Mutating a minibinder against a Bacteroidales response regulator receiver protein

The target was a response regulator receiver protein from Bacteroidales.

Target sequence: MGDVIDDRPLILVAEDNASNYLLIEILLKHTYRLIHAQNGREAVAFFQSHHPQLILMDIKMPEMNGYEATSEIRKSSADIPIIAVTAYAFTEDEKRILENGFNGYLSKPIKAQTLLQKIKEFLN

Starting binder sequence: QEEEDEEELSFEEEIELLKELLQELQGLLDKMQRKLKKIARNDSKGQRKAKKRIKNDADQFQEVLDELEEELEELEEEEQ

Predicted structure:
Amino acid sequence: MGDVIDDRPLILVAEDNASNYLLIEILLKHTYRLIHAQNGREAVAFFQSHHPQLILMDIKMPEMNGYEATSEIRKSSADIPIIAVTAYAFTEDEKRILENGFNGYLSKPIKAQTLLQKIKEFLN
Amino acid sequence: QEEEDEEELSFEEEIELLKELLQELQGLLDKMQRKLKKIARNDSKGQRKAKKRIKNDADQFQEVLDELEEELEELEEEEQ
Repeated sequence: MGDVIDDRPLILVAEDNASNYLLIEILLKHTYRLIHAQNGREAVAFFQSHHPQLILMDIKMPEMNGYEATSEIRKSSADIPIIAVTAYAFTEDEKRILENGFNGYLSKPIKAQTLLQKIKEFLN
Repeated sequence: QEEEDEEELSFEEEIELLKELLQELQGLLDKMQRKLKKIARNDSKGQRKAKKRIKNDADQFQEVLDELEEELEELEEEEQ
């Protein structure tokens, strides 16, 4: 069966660390379709070509960071949920994140229940 | 498909999913731990950065594995 309809939501995961992506993939792949961007430039390109329904955007990535990628995506979509993934969850980082086009955030290390709950919050 | 297929997973389906996730995580964690032991036996100074990175990754996987084990235990208690 080559083209079985898979209507699960498509999530774009922008993450440059292979182990972090693998963890996210294991947690999400049974519930969602995933596409992996290894940097912010790929995240913008894959957003444009695959039309995901939600983006998990690591803030710290080489070439184009999560702030820059989000700024580019917001030029063409005000509505797509973008959840920042960051190693730093201090109050100033949270304010900066929410003021820069993100809809929410997750801190590293990622907790499975928190990740799943946050995604459901924006896809429901 | 006349039932409410749009609904969330049943308790039984959630339990089976968690068991699959735990198996996948444990397998990857085992591979990381074997690689970490191999690097330690070589005791090469040039591998110190790789050792630290793998250890940090394994610690993260272990934390998520522990979390999922707790969630599985809670779901199995609710099933009874």

All structures and binding changes described here were predicted by computation, and none was measured.

The first variant put histidine in place of the binder's Gln1 and isoleucine in place of Leu21, and it was predicted to bind better than the starting sequence. Position 1, in a loop, made no lasting target contact with either side chain. In helix 1, Leu21 had rested against the target's Ile26, whereas Ile21 only grazed Ile26, Leu27 and His30. These lighter contacts did not explain the gain, and neither mutation was tested alone. The variant became the parent sequence.

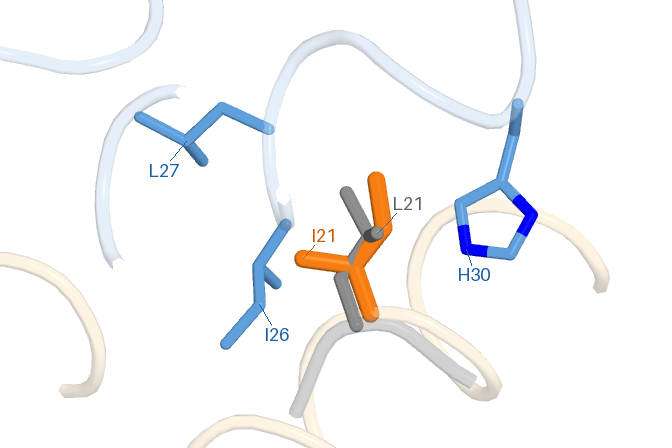
Isoleucine (orange) in place of the binder's Leu21 (gray), with the target's Ile26, Leu27 and His30 in blue. Only one of the repeated predictions is pictured each time, with dashes for its possible hydrogen bonds; a bond that most other predictions lack is treated as absent in the text.

Histidine in place of Glu71, in the binder's helix 2, was predicted to bind about as well as the parent sequence. The glutamate had only brushed the target's Gln113, and the histidine settled against it. Closer contact with this polar side chain brought no evident benefit, and the mutation was not kept.

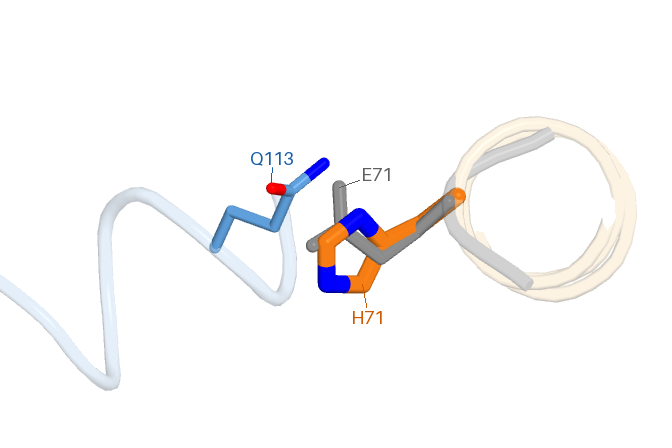
Histidine in place of the binder's Glu71, beside the target's Gln113.

With methionine in place of Glu20 in the binder's helix 1, predicted binding was essentially unchanged. Both side chains lay against the target's His30, which suggested that this contact did not need a negative charge. The parent sequence stayed as it was.

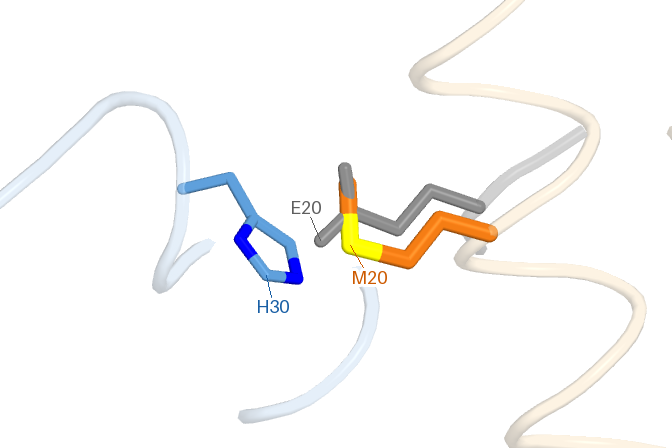
Methionine in place of the binder's Glu20, with the target's His30.

A variant with leucine in place of Glu24, in helix 1, was predicted to bind far worse. Glu24 had leaned on the target's Ile26, formed a salt bridge with Lys29 and hydrogen-bonded to His30. Leucine preserved only the Ile26 contact. The binder's Glu20 picked up a hydrogen bond to His30, but this apparently could not make up for losing the carboxylate that paired with Lys29. Glu24 was retained.

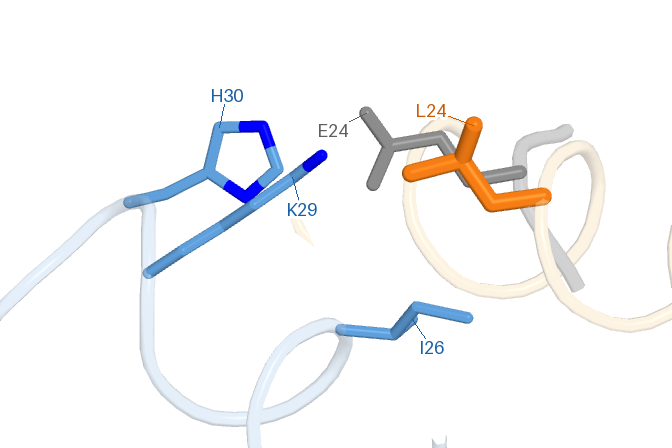
Leucine in place of the binder's Glu24, with the target's Ile26, Lys29 and His30.

Histidine in place of Leu28, further along helix 1, gave a variant predicted to bind better. Leucine had touched only the target's Ile26, while histidine lay against Leu22 as well. Elsewhere, the binder's Ile21 settled against the target's His30, and the binder's Phe61 traded its contact with Ser19 for one with Leu22. The flat ring may have covered this hydrophobic patch more fully, though the neighboring shifts could also have contributed. His28 joined His1 and Ile21 in the new parent sequence.

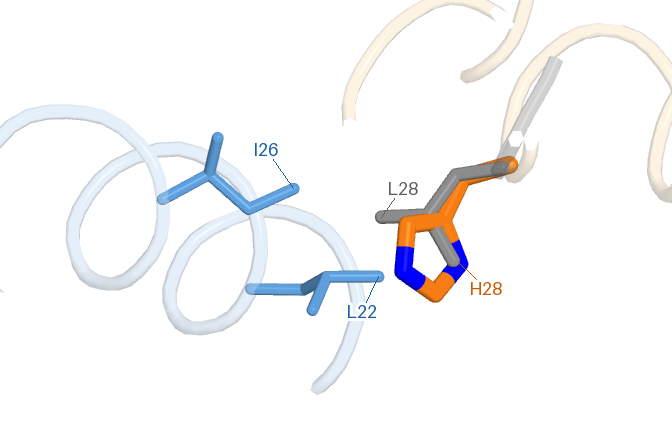
Histidine in place of the binder's Leu28, with the target's Leu22 and Ile26.

Alanine in place of Glu16 and alanine in place of Asn56 together left predicted binding about the same. These binder positions, in helix 1 and helix 2 respectively, had no persistent contact with the target before or after, consistent with the neutral result. Neither mutation was carried forward.

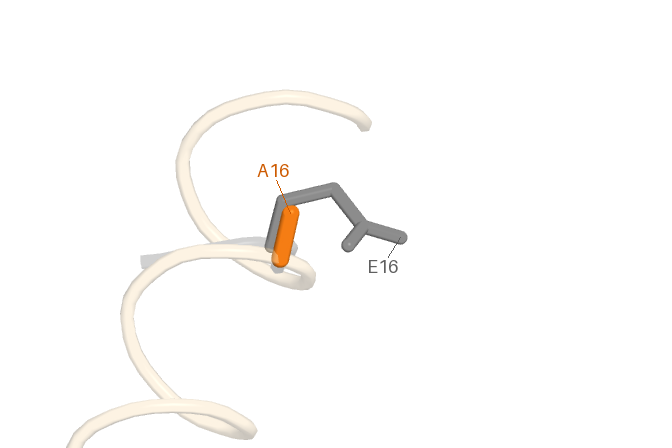
Alanine in place of the binder's Glu16, with no target residue near enough to be drawn.

The next variant, with aspartate in place of Glu3 and leucine in place of Phe61, was predicted to bind much worse. Loop position 3 did not engage the target in either form. Phe61, in helix 2, had packed against the target's Leu22 and Leu23, but leucine held no stable contact. The binder's Ile21 also lost the target's His30, and its Val64 lost Leu27. Removing the large aromatic ring from a hydrophobic surface was the likelier cause, although the mutations were not separated. Both were discarded.

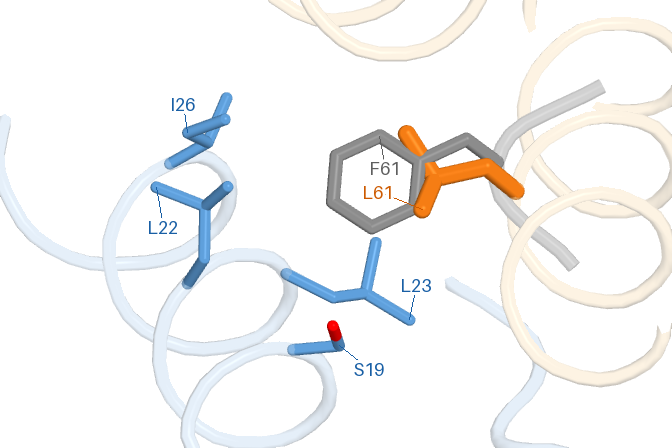
Leucine in place of the binder's Phe61, with the target's Ser19, Leu22, Leu23 and Ile26.

Predicted binding hardly moved with serine in place of Glu20 and histidine in place of Gln60. The short serine only skimmed the target's His30, and the binder's Ile21 lost its contact there. In helix 2, Gln60 had grazed the target's Asn20 and Leu23, whereas histidine nestled against Leu23, Pro109 and Ile110 and hydrogen-bonded to the Ile110 backbone. The gains and losses may have cancelled, or each may have mattered little. The parent sequence was kept.

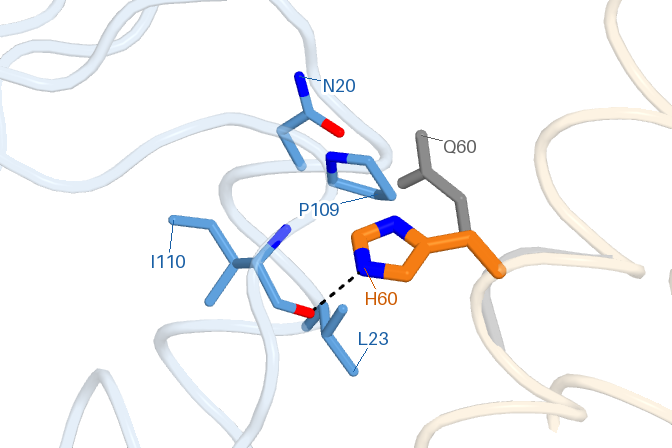
Histidine in place of the binder's Gln60, with the target's Asn20, Leu23, Pro109 and Ile110.

Aspartate in place of Glu24, combined with tyrosine in place of Phe61, was predicted to bind worse. Asp24 preserved both the contact with the target's Ile26 and the salt bridge to Lys29. Tyr61 lay against the target's Ser19 and Leu23 and hydrogen-bonded to their backbone, but gave up Leu22, while the binder's Ile21 lost His30. The added hydroxyl may have drawn the ring out of a better hydrophobic fit, though the shorter acid could have shared the blame. Neither mutation was adopted.

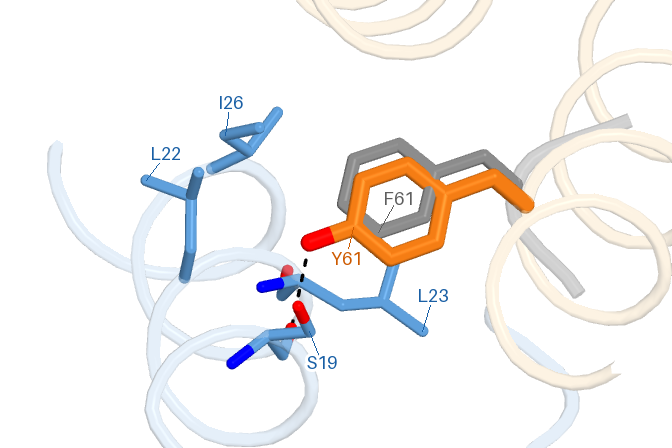
Tyrosine in place of the binder's Phe61, with the target's Ser19, Leu22, Leu23 and Ile26.

A variant carrying glutamine in place of Glu2 and methionine in place of Glu20 was predicted to bind much like the parent sequence and was set aside. Loop position 2 had no lasting target contact, and methionine again took over the glutamate's contact with the target's His30. The binder's Ile21 lost its own contact with His30, suggesting that this contact was not essential.

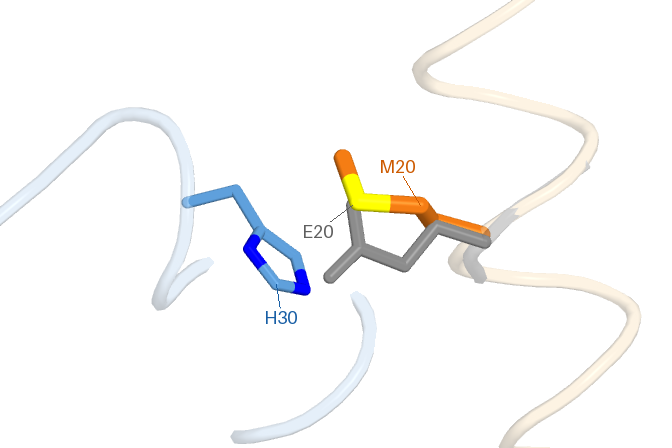
Methionine in place of the binder's Glu20, next to the target's His30.

Valine in place of Glu3 and methionine in place of Leu17 made no appreciable difference to predicted binding. Position 3 still did not engage the target. In helix 1, Met17 rested on the target's His30 as leucine had, so one hydrophobic side chain seemed able to stand in for the other. The parent sequence was unchanged.

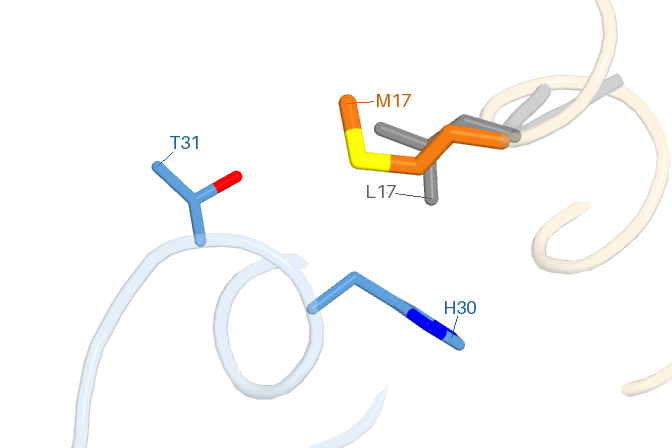
Methionine in place of the binder's Leu17, with the target's His30 and Thr31.

With phenylalanine in place of Leu68 in helix 2, the binder was predicted to bind far worse. Leucine had sat against the target's Ala112, and phenylalanine kept that contact while also reaching Leu27. The contacts alone did not explain the loss. One possibility was that the rigid ring was too bulky to fit comfortably between these target residues. Leu68 stayed.

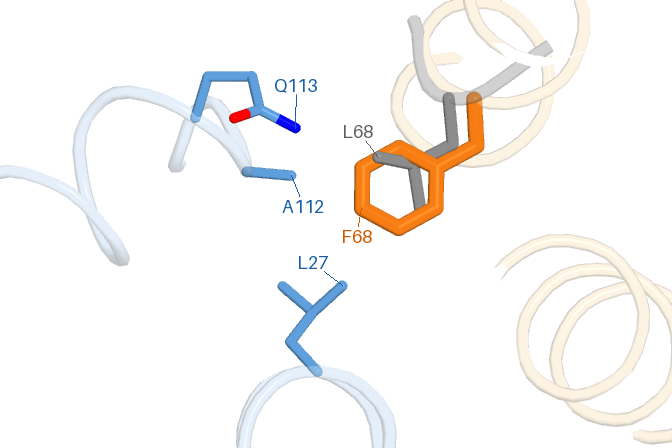
Phenylalanine in place of the binder's Leu68, with the target's Leu27, Ala112 and Gln113.

Alanine in place of Leu17, together with leucine in place of Phe61, gave a variant predicted to bind much worse. Ala17 no longer reached the target's His30. Leu61 lost the target's Leu22 and only brushed Leu23, and the binder's Val64 lost Leu27. Both helices had shed contacts, so the cost could not be divided between them, but a large drop had again accompanied leucine at position 61. The variant was dropped.

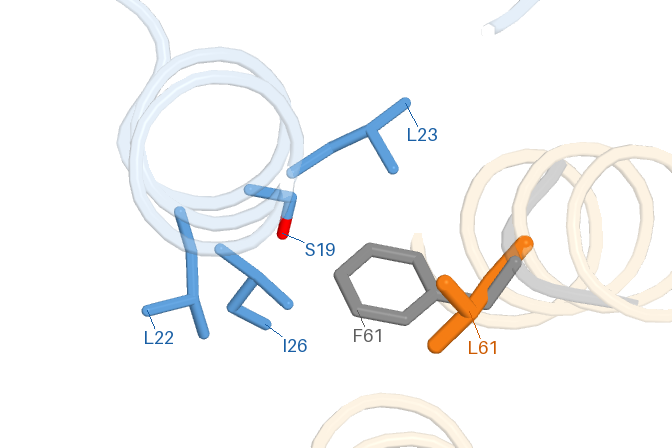
Leucine in place of the binder's Phe61, shown with the target's Ser19, Leu22, Leu23 and Ile26.

Serine in place of Asp57, in the binder's helix 2, was predicted to bind about equally well. Aspartate had both packed against the target's Ser19 and hydrogen-bonded to it, and serine kept only the hydrogen bond. Neither the charge nor the extra bulk appeared important here. Asp57 remained in the parent sequence.

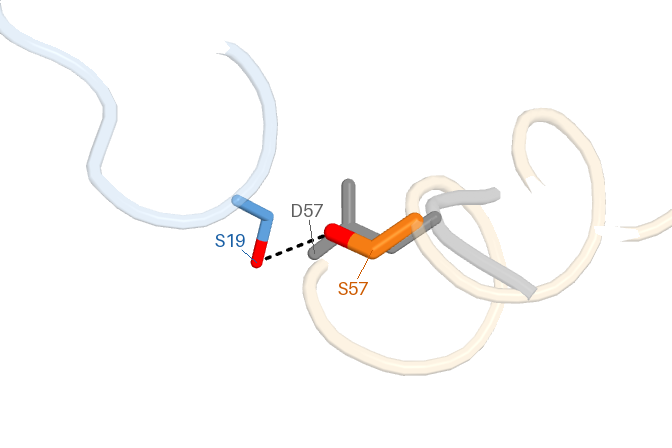
Serine in place of the binder's Asp57, with the target's Ser19.

A variant with valine in place of His28 and valine in place of Phe61 was predicted to bind worse. Val28 held on to the target's Leu22 but lost Ile26, and Val61 maintained neither of the ring's contacts with Leu22 and Leu23. Although hydrophobic, valine was probably too short to cover this patch as the rings had. The separate effects were unknown, and both rings were retained.

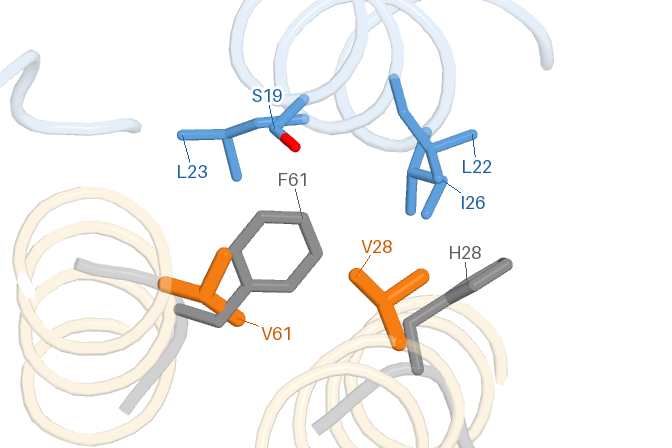
Valines in place of the binder's His28 and Phe61, with the target's Ser19, Leu22, Leu23 and Ile26.

Histidine in place of Gln60, this time alone, left predicted binding level with the parent sequence. Glutamine's faint contacts with the target's Asn20 and Leu23 again gave way to packing against Leu23, Pro109 and Ile110 and a hydrogen bond to the Ile110 backbone. The added contacts brought no evident gain even with the binder's Glu20 intact, which argued against the earlier serine having masked a benefit. The mutation was not kept.

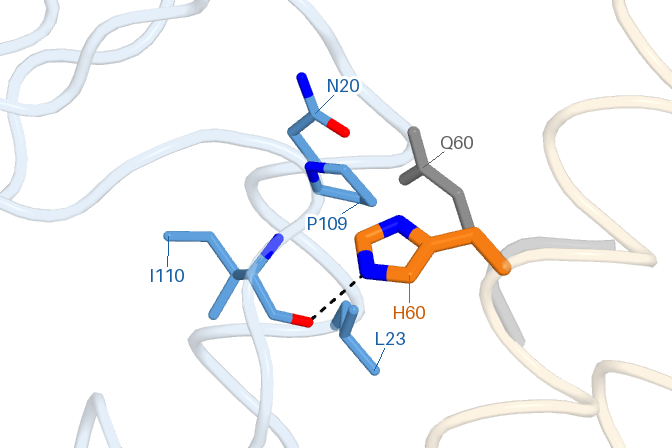
Histidine in place of the binder's Gln60, near the target's Asn20, Leu23, Pro109 and Ile110.

With tryptophan in place of Glu67 and methionine in place of Leu68, both in helix 2, the binder was predicted to bind far worse. Glu67 had lain against the target's Lys111 and Ala112 and hydrogen-bonded to the backbone of Ala112 and Gln113. These residues begin a helix, where exposed backbone amides generally suit a carboxylate. Tryptophan kept only the Lys111 contact, while Met68 touched Leu27 as well as Ala112. The binder's Gln60 gained a hydrogen bond to the target's Asn20 and its Phe61 gained contact with Ser19, but its Ile21 and Val64 lost His30 and Leu27, respectively. The missing backbone bonds, a poorer fit at position 68, or both could have caused the drop. Neither mutation was carried forward.

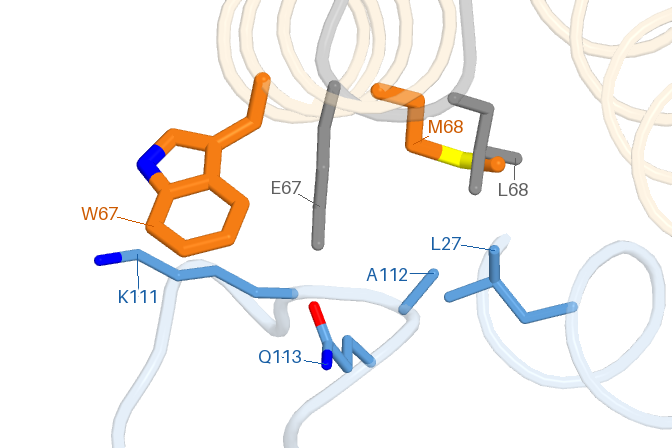
Tryptophan in place of the binder's Glu67 and methionine in place of Leu68, with the target's Leu27, Lys111, Ala112 and Gln113.

Lysine in place of Glu2 and asparagine in place of Asp57 produced no clear change in predicted binding. Loop position 2 had no stable target contact with either charge. Asn57 stayed against the target's Ser19 but lost the hydrogen bond, so that bond seemed dispensable. The parent sequence was retained.

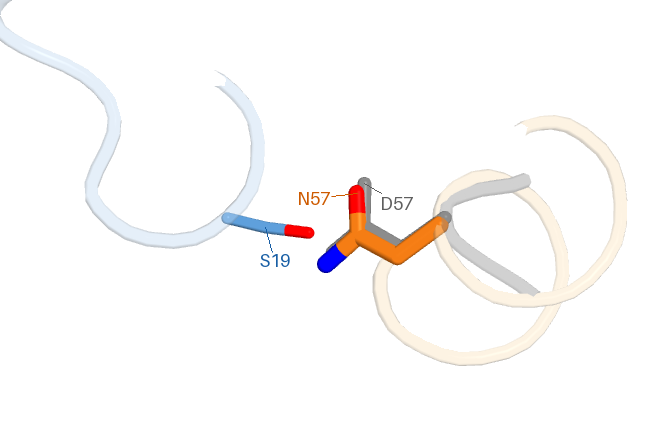
Asparagine in place of the binder's Asp57, with the target's Ser19.

The best design overall carried histidine in place of Gln1, isoleucine in place of Leu21 and histidine in place of Leu28. It was predicted to bind far better than the starting sequence, and its interface was modelled with confidence.

Final binder sequence: HEEEDEEELSFEEEIELLKEILQELQGHLDKMQRKLKKIARNDSKGQRKAKKRIKNDADQFQEVLDELEEELEELEEEEQ

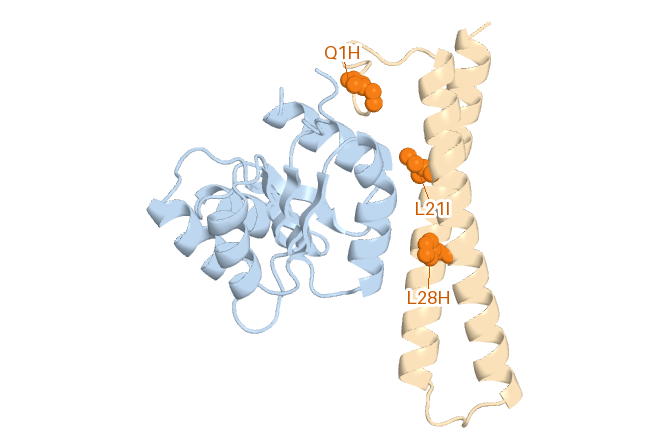
The whole final complex, with the target in pale blue, the binder in pale orange and the side chains that differ from the start as orange spheres.

The predictions favored a binder whose two helices covered the target's hydrophobic Leu22, Leu23, Ile26 and Leu27. On the binder, this meant histidine at position 28, the only mutation that helped when tried alone, and phenylalanine at 61, alongside the aliphatic Leu25 and Val64, which were never varied. Leucine suited position 68, against the target's Ala112. Isoleucine at 21 was favored together with histidine at 1, though its own contribution was unresolved. Around this core, the predictions favored an acid at binder position 24 to pair with the target's Lys29, and probably glutamate at 67 to meet the backbone of the target's Ala112 and Gln113.

The clearest mutations to avoid were leucine at 24 and phenylalanine at 68. Every variant with leucine, valine or tyrosine at 61 was also predicted to bind worse, as was the one with tryptophan at 67 and methionine at 68, although all of these were double mutants. Binder positions 20, 57, 60 and 71 tolerated the replacements tried, and 17 accepted methionine. Extra contacts from 60 and 71 did not improve predicted binding, which seemed to depend more on a close fit over the hydrophobic patch and on the acidic side chains flanking it.